Researcher: The target is the Glr1164 protein from Gloeobacter. Its site combines a helical face of aromatic and acidic residues with neighbouring strands and loops.

Target sequence: MNGELRSISTEDTSLIPRRQGVLECLRCHWPEIQSYGVKTIAVFGSTARDEARPDSDVDLLVEFEADARVTFYQFCDLQDYLESILRIRVDLGTFDSLRPRTAAKILKEAVYV

Starting minibinder, 72 residues: PIHPDSPFFRYFVARMREAVETKGREEVVRELRIFARHPRGREFLRAFLEETADDDDPVLVELRAIVREVLQ

Predicted starting complex, target first:
């Protein structure tokens, strides 16, 4: 295999657009994500708009089950897990922590898993 | 660097404001000691102190005191 040749793409080592790849990965790992108490997860920002650059973080929002009682430690574990399966840095937040001024814009572009 | 506008920063402040009111300071200290055992959590708490150092909001003043105690 020649490291200098790209038989599929001249500019990209990925065959799948970032947004599609992120969504497929999250869907594939959904049972494990649920085990952290996640009820809902969505992509927003540049990834959701399919405008992400190679160095962009993936912006994610979660809603936890009402009875999940997620600790900050467990939140960090979820973020680490998401980064491990996506192999991209993740900026993880919750729907109810969005700034009111930006929430409408973010929620309009959000893509649900 | 961690920014005050980041979703996680806002999540942290909102949760801790509620926790101080409903659980009391000593329970919050205990929860944050557990949080600080995670490398990402310890890094966040250090950044929290730095990013909020000049903010006189009484809630942030209280949280910085708690975080300083936790990081000792």
């Amino acid at each position: 295999m020649n490291g200098e040749l790209r038989s599929i793409s001249t500019e990209d080592t990925s065959l799948i657009p970032r947004r599609q790849g992120v969504l497929e990965c999250l869907r594939c790992h959904w049972p494990e994500i649920q085990s952290y108490g996640v009820k809902t997860i969505a992509v927003f920002g540049s990834t959701a708009r399919d405008e992400a650059r190679p160095d962009s973080d993936v912006d994610l929002l979660v809603e936890f089950e009402a009875d999940a009682r997620v600790t900050f430690y467990q939140f960090c574990d979820l973020q680490d897990y998401l980064e491990s399966i996506l192999r991209i840095r993740v900026d993880l937040g919750t729907f109810d922590s969005l700034r009111p001024r930006t929430a409408a814009k973010i929620l309009k572009e959000a893509v649900y898993v | 660097p961690i920014h005050p506008d980041s979703p996680f920063f806002r999540y942290f402040v909102a949760r801790m404001r509620e926790a101080v009111e409903t659980k009391g300071r000593e329970e919050v200290v205990r929860e944050l000691r557990i949080f600080a055992r995670h490398p990402r959590g310890r890094e966040f708490l250090r950044a929290f102190l730095e990013e909020t150092a000049d903010d006189d909001d009484p809630v942030l003043v209280e949280l910085r005191a708690i975080v300083r105690e936790v990081l000792q």

How do they meet?

Modeller: The structures and binding outcomes here are all computed, not measured. The binder's first helix lies across target Phe72, Phe75 and Gly93, its second meets target Phe72 and Tyr73, and its third reaches target Asp80 and Glu83. Residues are the binder's unless marked as the target's.

Researcher: P7L with K23M: gain, loss, or wash?

Modeller: A predicted gain, and this mutant becomes the running best. In the first helix, Pro7 rests on target Gly93. Leu7 also reaches target Phe44, Asp91 and Leu92, and its backbone hydrogen-bonds to that aspartate. Leucine offers a longer side chain and the backbone NH that proline lacks, which may explain the gain, although Met23, in a loop away from the target, arrives with it.

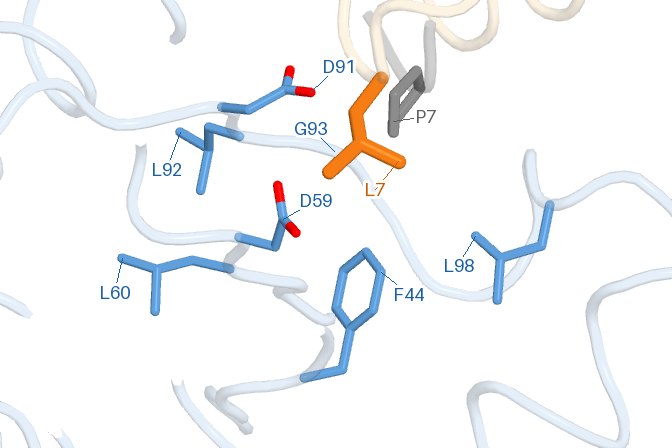
P7L near target Phe44, Asp91 and Gly93, with the old side chain gray, the new one orange and target residues blue. Dashes in these pictures mark polar contacts in a single prediction; a bond that most other predictions lack is treated as absent in the text.

Researcher: Do S6T and E31F reduce the binder's hold?

Modeller: Yes, the predicted hold weakens, so neither stays. Loop position 6 grazes target Asp91 either way. In the second helix, Glu31 lies against target Phe72, whereas Phe31 finds no steady partner. The hydrogen bonds from Leu7 to target Asp91 and from Arg15 to target Val70 also disappear, suggesting that the first helix shifts.

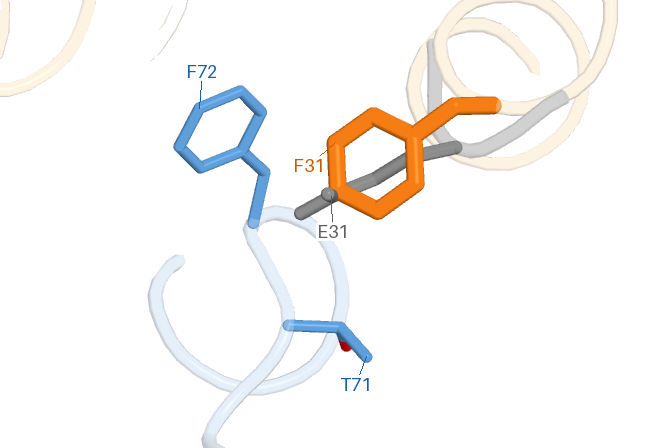
E31F beside target Thr71 and Phe72.

Researcher: If built, would the L7P, L45M mutant beat the running best?

Modeller: Probably not; it is predicted to fall short and is dropped. Pro7 finds other contacts, including target Ser97, but gives up target Phe44, Asp91 and Leu92. Met45, in the third helix, is off the interface, so this again points to leucine suiting position 7.

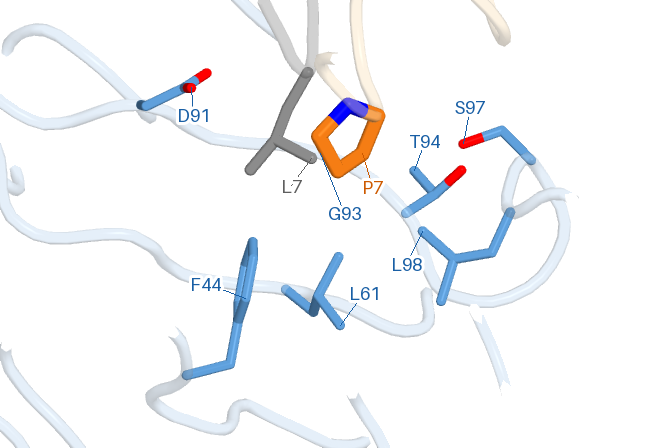
L7P among target Phe44, Leu61, Asp91 and Ser97.

Researcher: Which way does binding move with I34E and F44A?

Modeller: Sharply upward in the prediction, and both carry forward. Position 34, in the second helix, leans on target Tyr73 before and after, while position 44, in the third, has no steady target contact. Elsewhere, Phe8 gains target Cys76 and a backbone hydrogen bond to target Asp91, although it leaves target Phe72 and His38 loses its bond to target Asp77. Removing a bulky ring may let the helices resettle, but neither substitution can be credited alone.

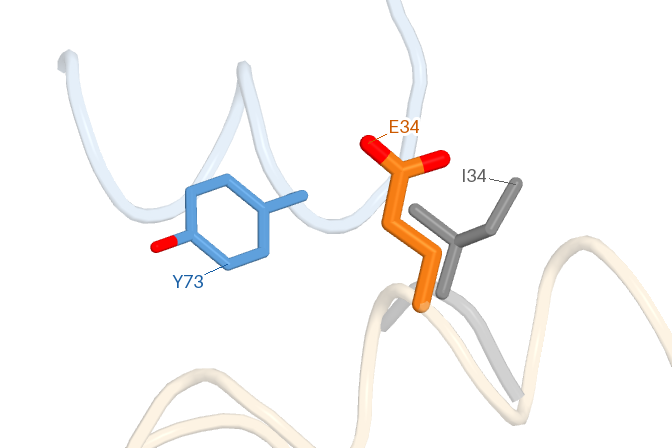
I34E beside target Tyr73.

Researcher: Is R37Y with G41P a gain, a loss, or a wash?

Modeller: A large predicted loss, so both are discarded. Tyr37 loses arginine's faint contact with target Tyr73, and Pro41 brushes target Cys76. Glu34 leaves target Tyr73, and His38 leaves target Cys76 and Asp80. One possibility is that the start of the third helix has little room for more than glycine.

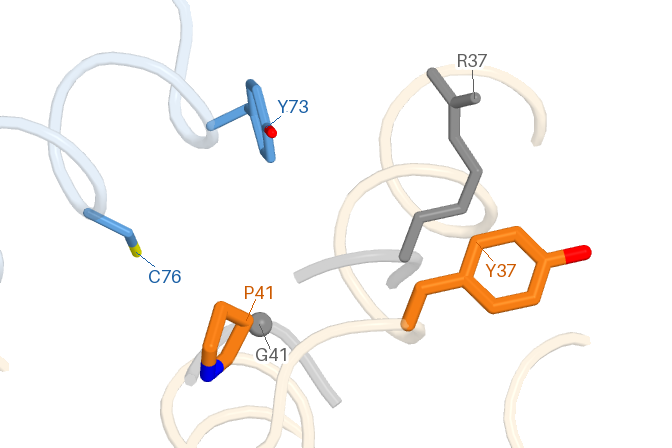
G41P and R37Y near target Tyr73 and Cys76.

Researcher: Do L7V and H38T loosen the hold?

Modeller: Yes, the modelled hold is far weaker, and the running best stands. Val7 keeps most of leucine's contacts. In the loop after the second helix, Thr38 retains target Tyr73 but loses target Cys76 and the hydrogen bond to target Asp80. Threonine's shorter reach is the likelier cause, though it isn't isolated.

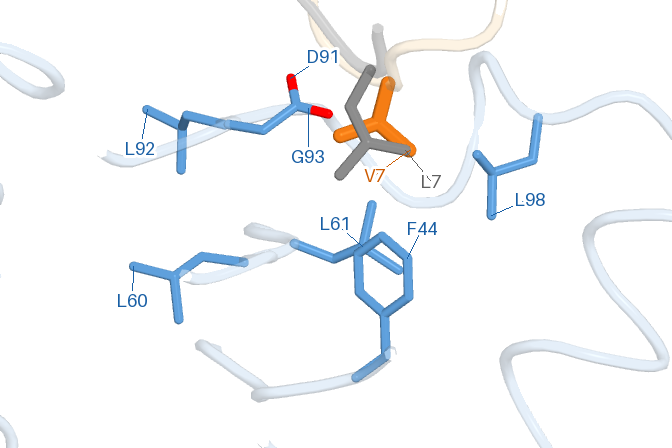
L7V among target Phe44, Leu61, Asp91 and Leu92.

Researcher: Would a mutant with A14V and F35M outdo the running best?

Modeller: Most likely, yes; predicted binding improves, and it takes over. Val14, in the first helix, settles against target Ser97, which alanine hardly reaches. Met35, in the second, keeps target Phe72 but gives up target Cys76. Phe8 gains target Gln79 and Phe12 gains target Phe75, so the first helix may sit more snugly.

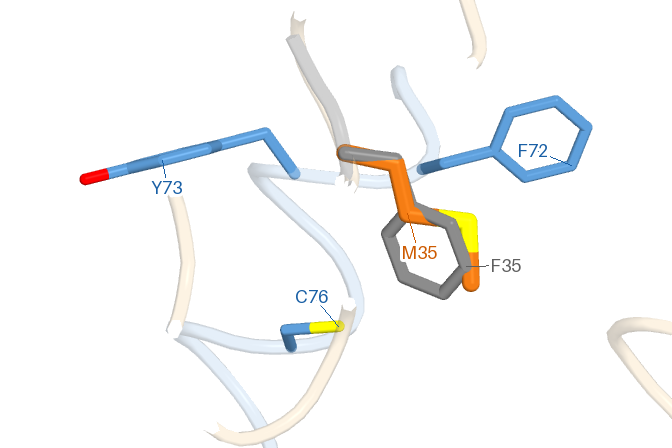
F35M near target Phe72, Tyr73 and Cys76.

Researcher: What direction does binding take with R15N and G41F?

Modeller: Steeply downward, as computed, and neither is kept. Beforehand, Arg15 in the first helix lies on target Phe72 and Gly41 skims target Cys76. The mutant cannot be placed reliably on the target, so there are no new contacts to explain the loss.

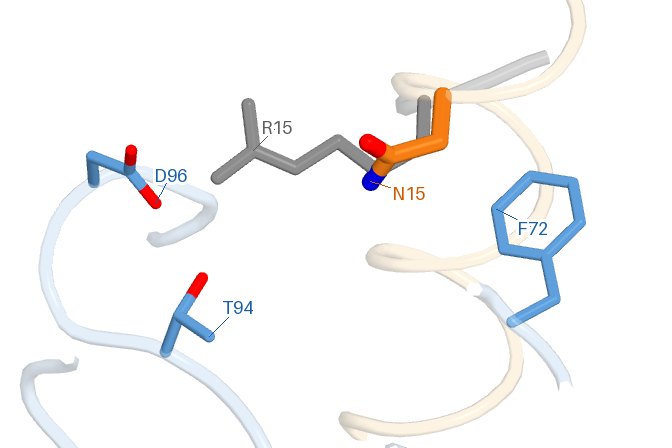
R15N with target Phe72, Thr94 and Asp96.

Researcher: A quick check on G24P with M35A: gain, loss, or wash?

Modeller: A predicted gain, giving a new running best. Ala35 still meets target Phe72, and Met16 regains that ring, while Phe12 leaves target Phe75. Pro24 has no steady target contact. It might stiffen its loop, or the smaller alanine might ease packing; the contacts don't settle which.

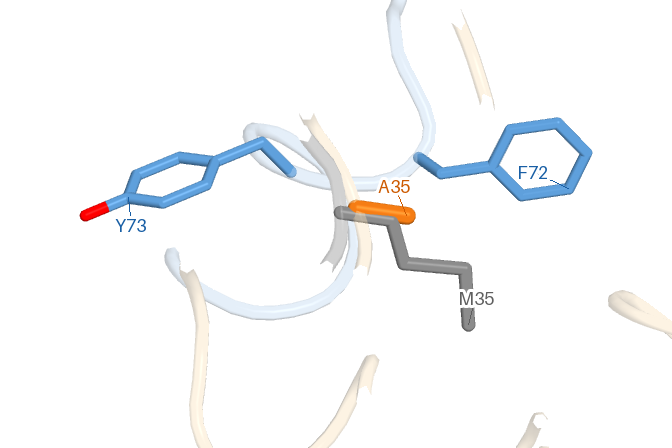
M35A beside target Phe72 and Tyr73.

Researcher: Do R37T and R40Q weaken the hold?

Modeller: No, the expected hold is about the same, and the running best stays. Position 37 remains at the fringe of target Tyr73. Gln40, in the third helix, loses arginine's salt bridges to target Asp80 and Glu83. Those may add little overall, as often happens when water competes for charged groups.

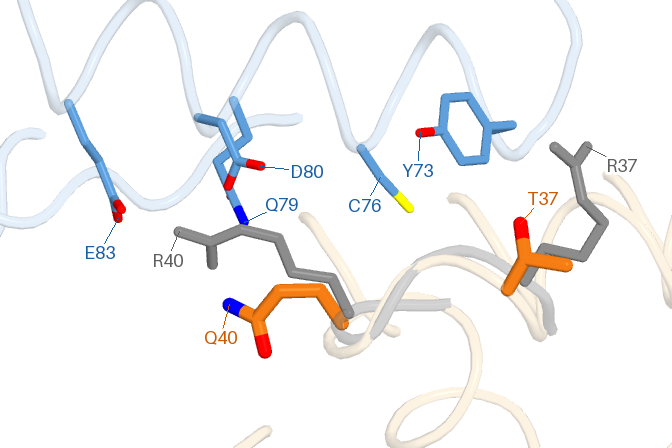
R40Q and R37T near target Tyr73, Asp80 and Glu83.

Researcher: Assuming F12Y with H38Q were built, would it bind better?

Modeller: Probably not; it is predicted to bind worse and is set aside. Tyr12, in the first helix, keeps phenylalanine's packing and adds a hydrogen bond to the backbone of target Phe72. Gln38 bonds to target Asp77 instead of Asp80 and loses target Cys76. Threonine loses the same partners, suggesting that histidine's polar ring fits this spot, though both mutants carry a second substitution.

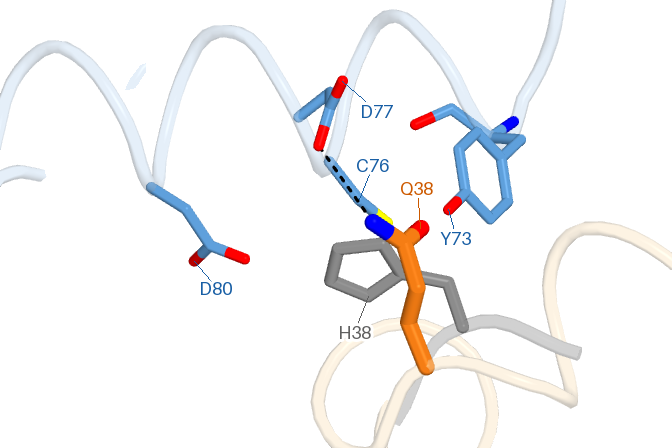
H38Q among target Tyr73, Cys76, Asp77 and Asp80.

Researcher: Which way do D5S and M16W send binding?

Modeller: Downward in the prediction, so both are dropped. Loop position 5 has no steady target contact in either form. Trp16 meets target Phe72 just as methionine does, and Phe12 gains target Phe75. The contacts don't explain the loss, though tryptophan may be too bulky here.

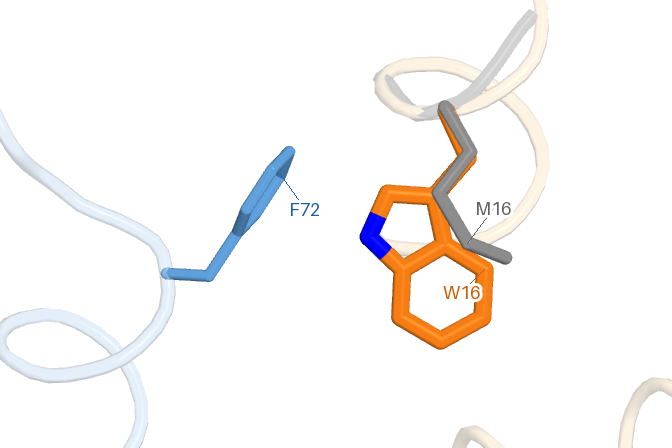
M16W beside target Phe72.

Researcher: R15N with E50R: gain, loss, or wash?

Modeller: A predicted wash, and neither is adopted. Asn15 stays against target Phe72 but loses the hydrogen bond to the backbone of target Val70. Position 50, in the third helix, is off the interface. Since R15N is tolerated here, G41F becomes the likelier cause of the earlier large loss.

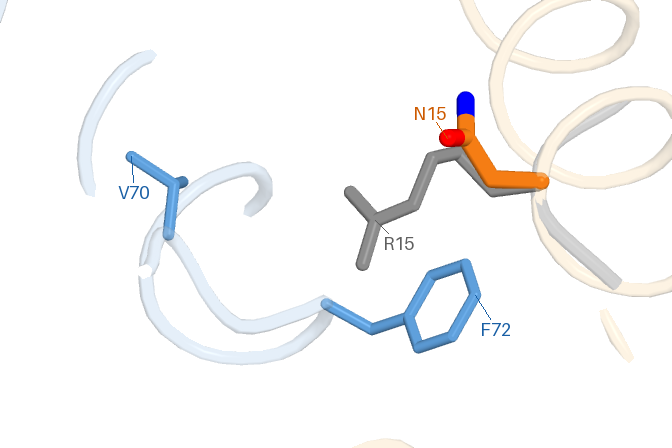
R15N near target Val70 and Phe72.

Researcher: Is the hold reduced by R10E and Y11Q?

Modeller: No, the modelled hold is about level, and the running best remains. In the first helix, Glu10 turns a like-charge pairing with target Arg99 into a salt bridge but loses the hydrogen bond to target Ser97. Gln11 keeps target Phe75 while losing target Phe72 and Thr94. Better charge matching may be offset by poorer packing.

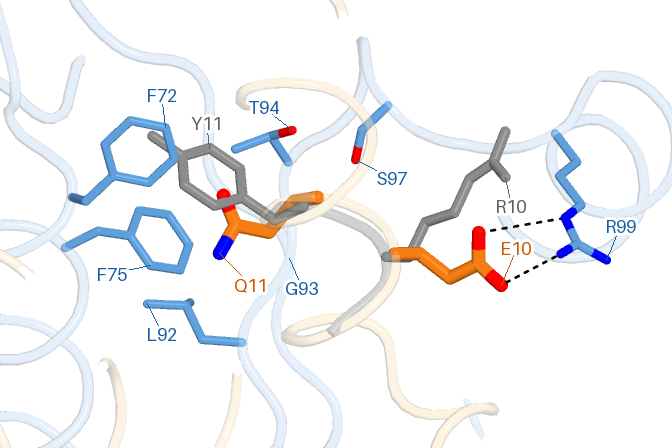
Y11Q and R10E near target Phe72, Phe75, Ser97 and Arg99.

Researcher: Would R37S with R40K beat the running best?

Modeller: Probably not; they are predicted to be even, so nothing changes. Lys40 preserves the positive charge and the salt bridges to target Asp80 and Glu83. Ser37, like arginine, only grazes target Tyr73.

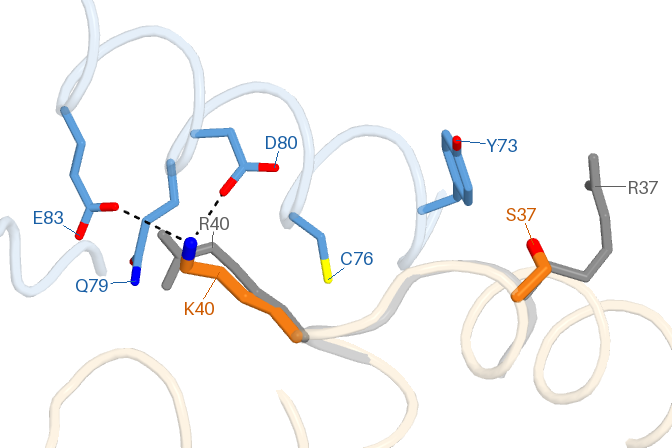
R40K and R37S near target Tyr73, Asp80 and Glu83.

Researcher: Does binding move either way with E34M and R37E?

Modeller: No clear shift is predicted, and neither carries forward. Met34 draws back from target Tyr73 as Glu37 comes to rest on it, so one contact may replace the other.

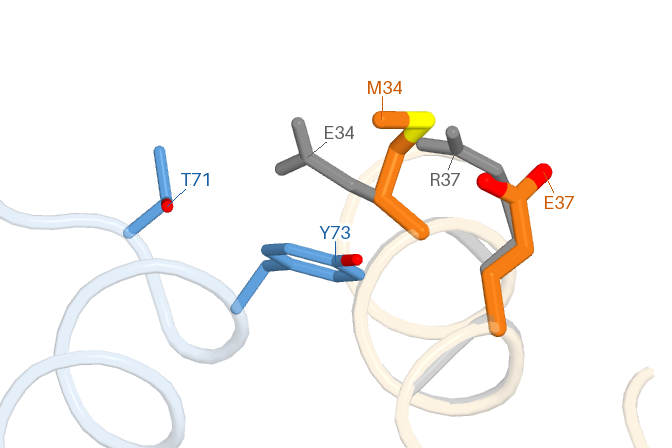
E34M and R37E beside target Thr71 and Tyr73.

Researcher: And E31K with R40K: gain, loss, or wash?

Modeller: A computed wash, leaving the running best in place. Position 31 now hardly reaches target Phe72 with either charge, and Lys40 again pairs with target Asp80 and Glu83.

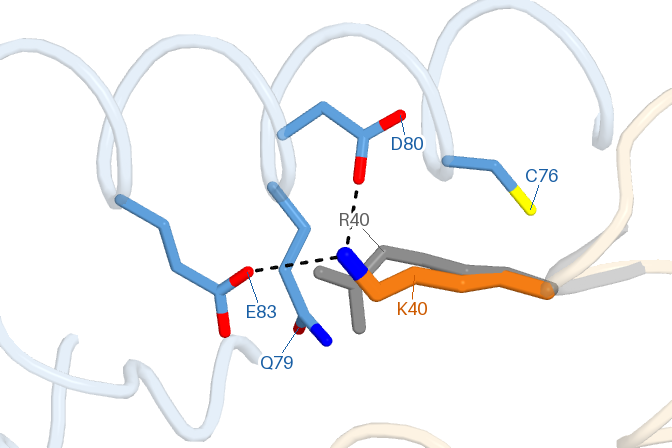
R40K near target Cys76, Asp80 and Glu83.

Researcher: Do P1D and R40M cost the binder any grip?

Modeller: No, the predicted grip is much the same, and neither is taken up. Asp1 loses proline's marginal contact with target Arg89. Uncharged Met40 only skims target Cys76 and Gln79, again suggesting that the salt bridges are dispensable.

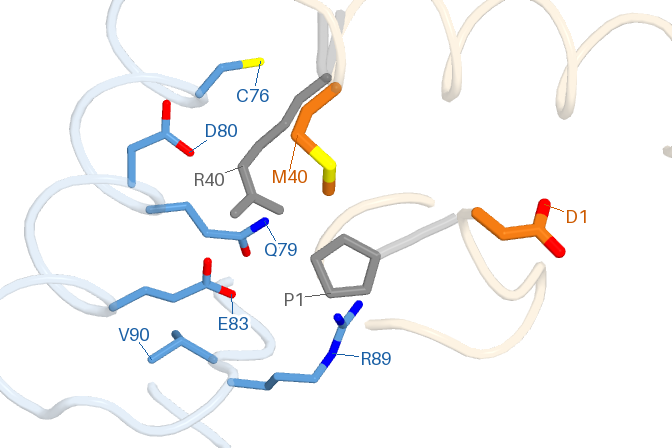
R40M and P1D with target Asp80, Glu83 and Arg89.

Researcher: Which design is best overall?

Modeller: The one carrying P7L, A14V, K23M, G24P, I34E, F35A (by way of methionine) and F44A. It is predicted to bind far better than the start, with a confidently modelled interface.

Its sequence: PIHPDSLFFRYFVVRMREAVETMPREEVVRELREAARHPRGREALRAFLEETADDDDPVLVELRAIVREVLQ

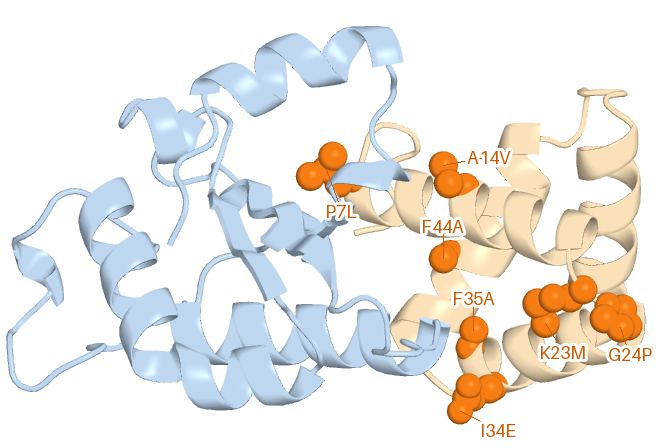
The final complex, with the target pale blue, the binder pale orange and side chains that differ from the start as orange spheres.

Researcher: So what does this target want from a binder?

Modeller: The predictions favor hydrophobic packing supported by hydrogen bonds, though paired substitutions make each preference an inference. Leu7 covers the patch around target Phe44 and Leu92, while its backbone and that of Phe8 bond to target Asp91. Phe8 and Tyr11 cover target Phe75. Tyr11, Phe12, Met16, Leu32 and a small Ala35 surround target Phe72, and Val14 meets target Ser97. Histidine suits position 38, spanning target Tyr73, Cys76 and Asp80. Glu34 together with Ala44 brings the largest predicted gain.

The predictions argue against proline at 7, replacing His38 or Gly41, and perhaps large aromatics at 16 and 31. Positions 37 and 40 accept varied side chains, and mutants that add or remove salt bridges at 10 or 40 show little change in expected binding.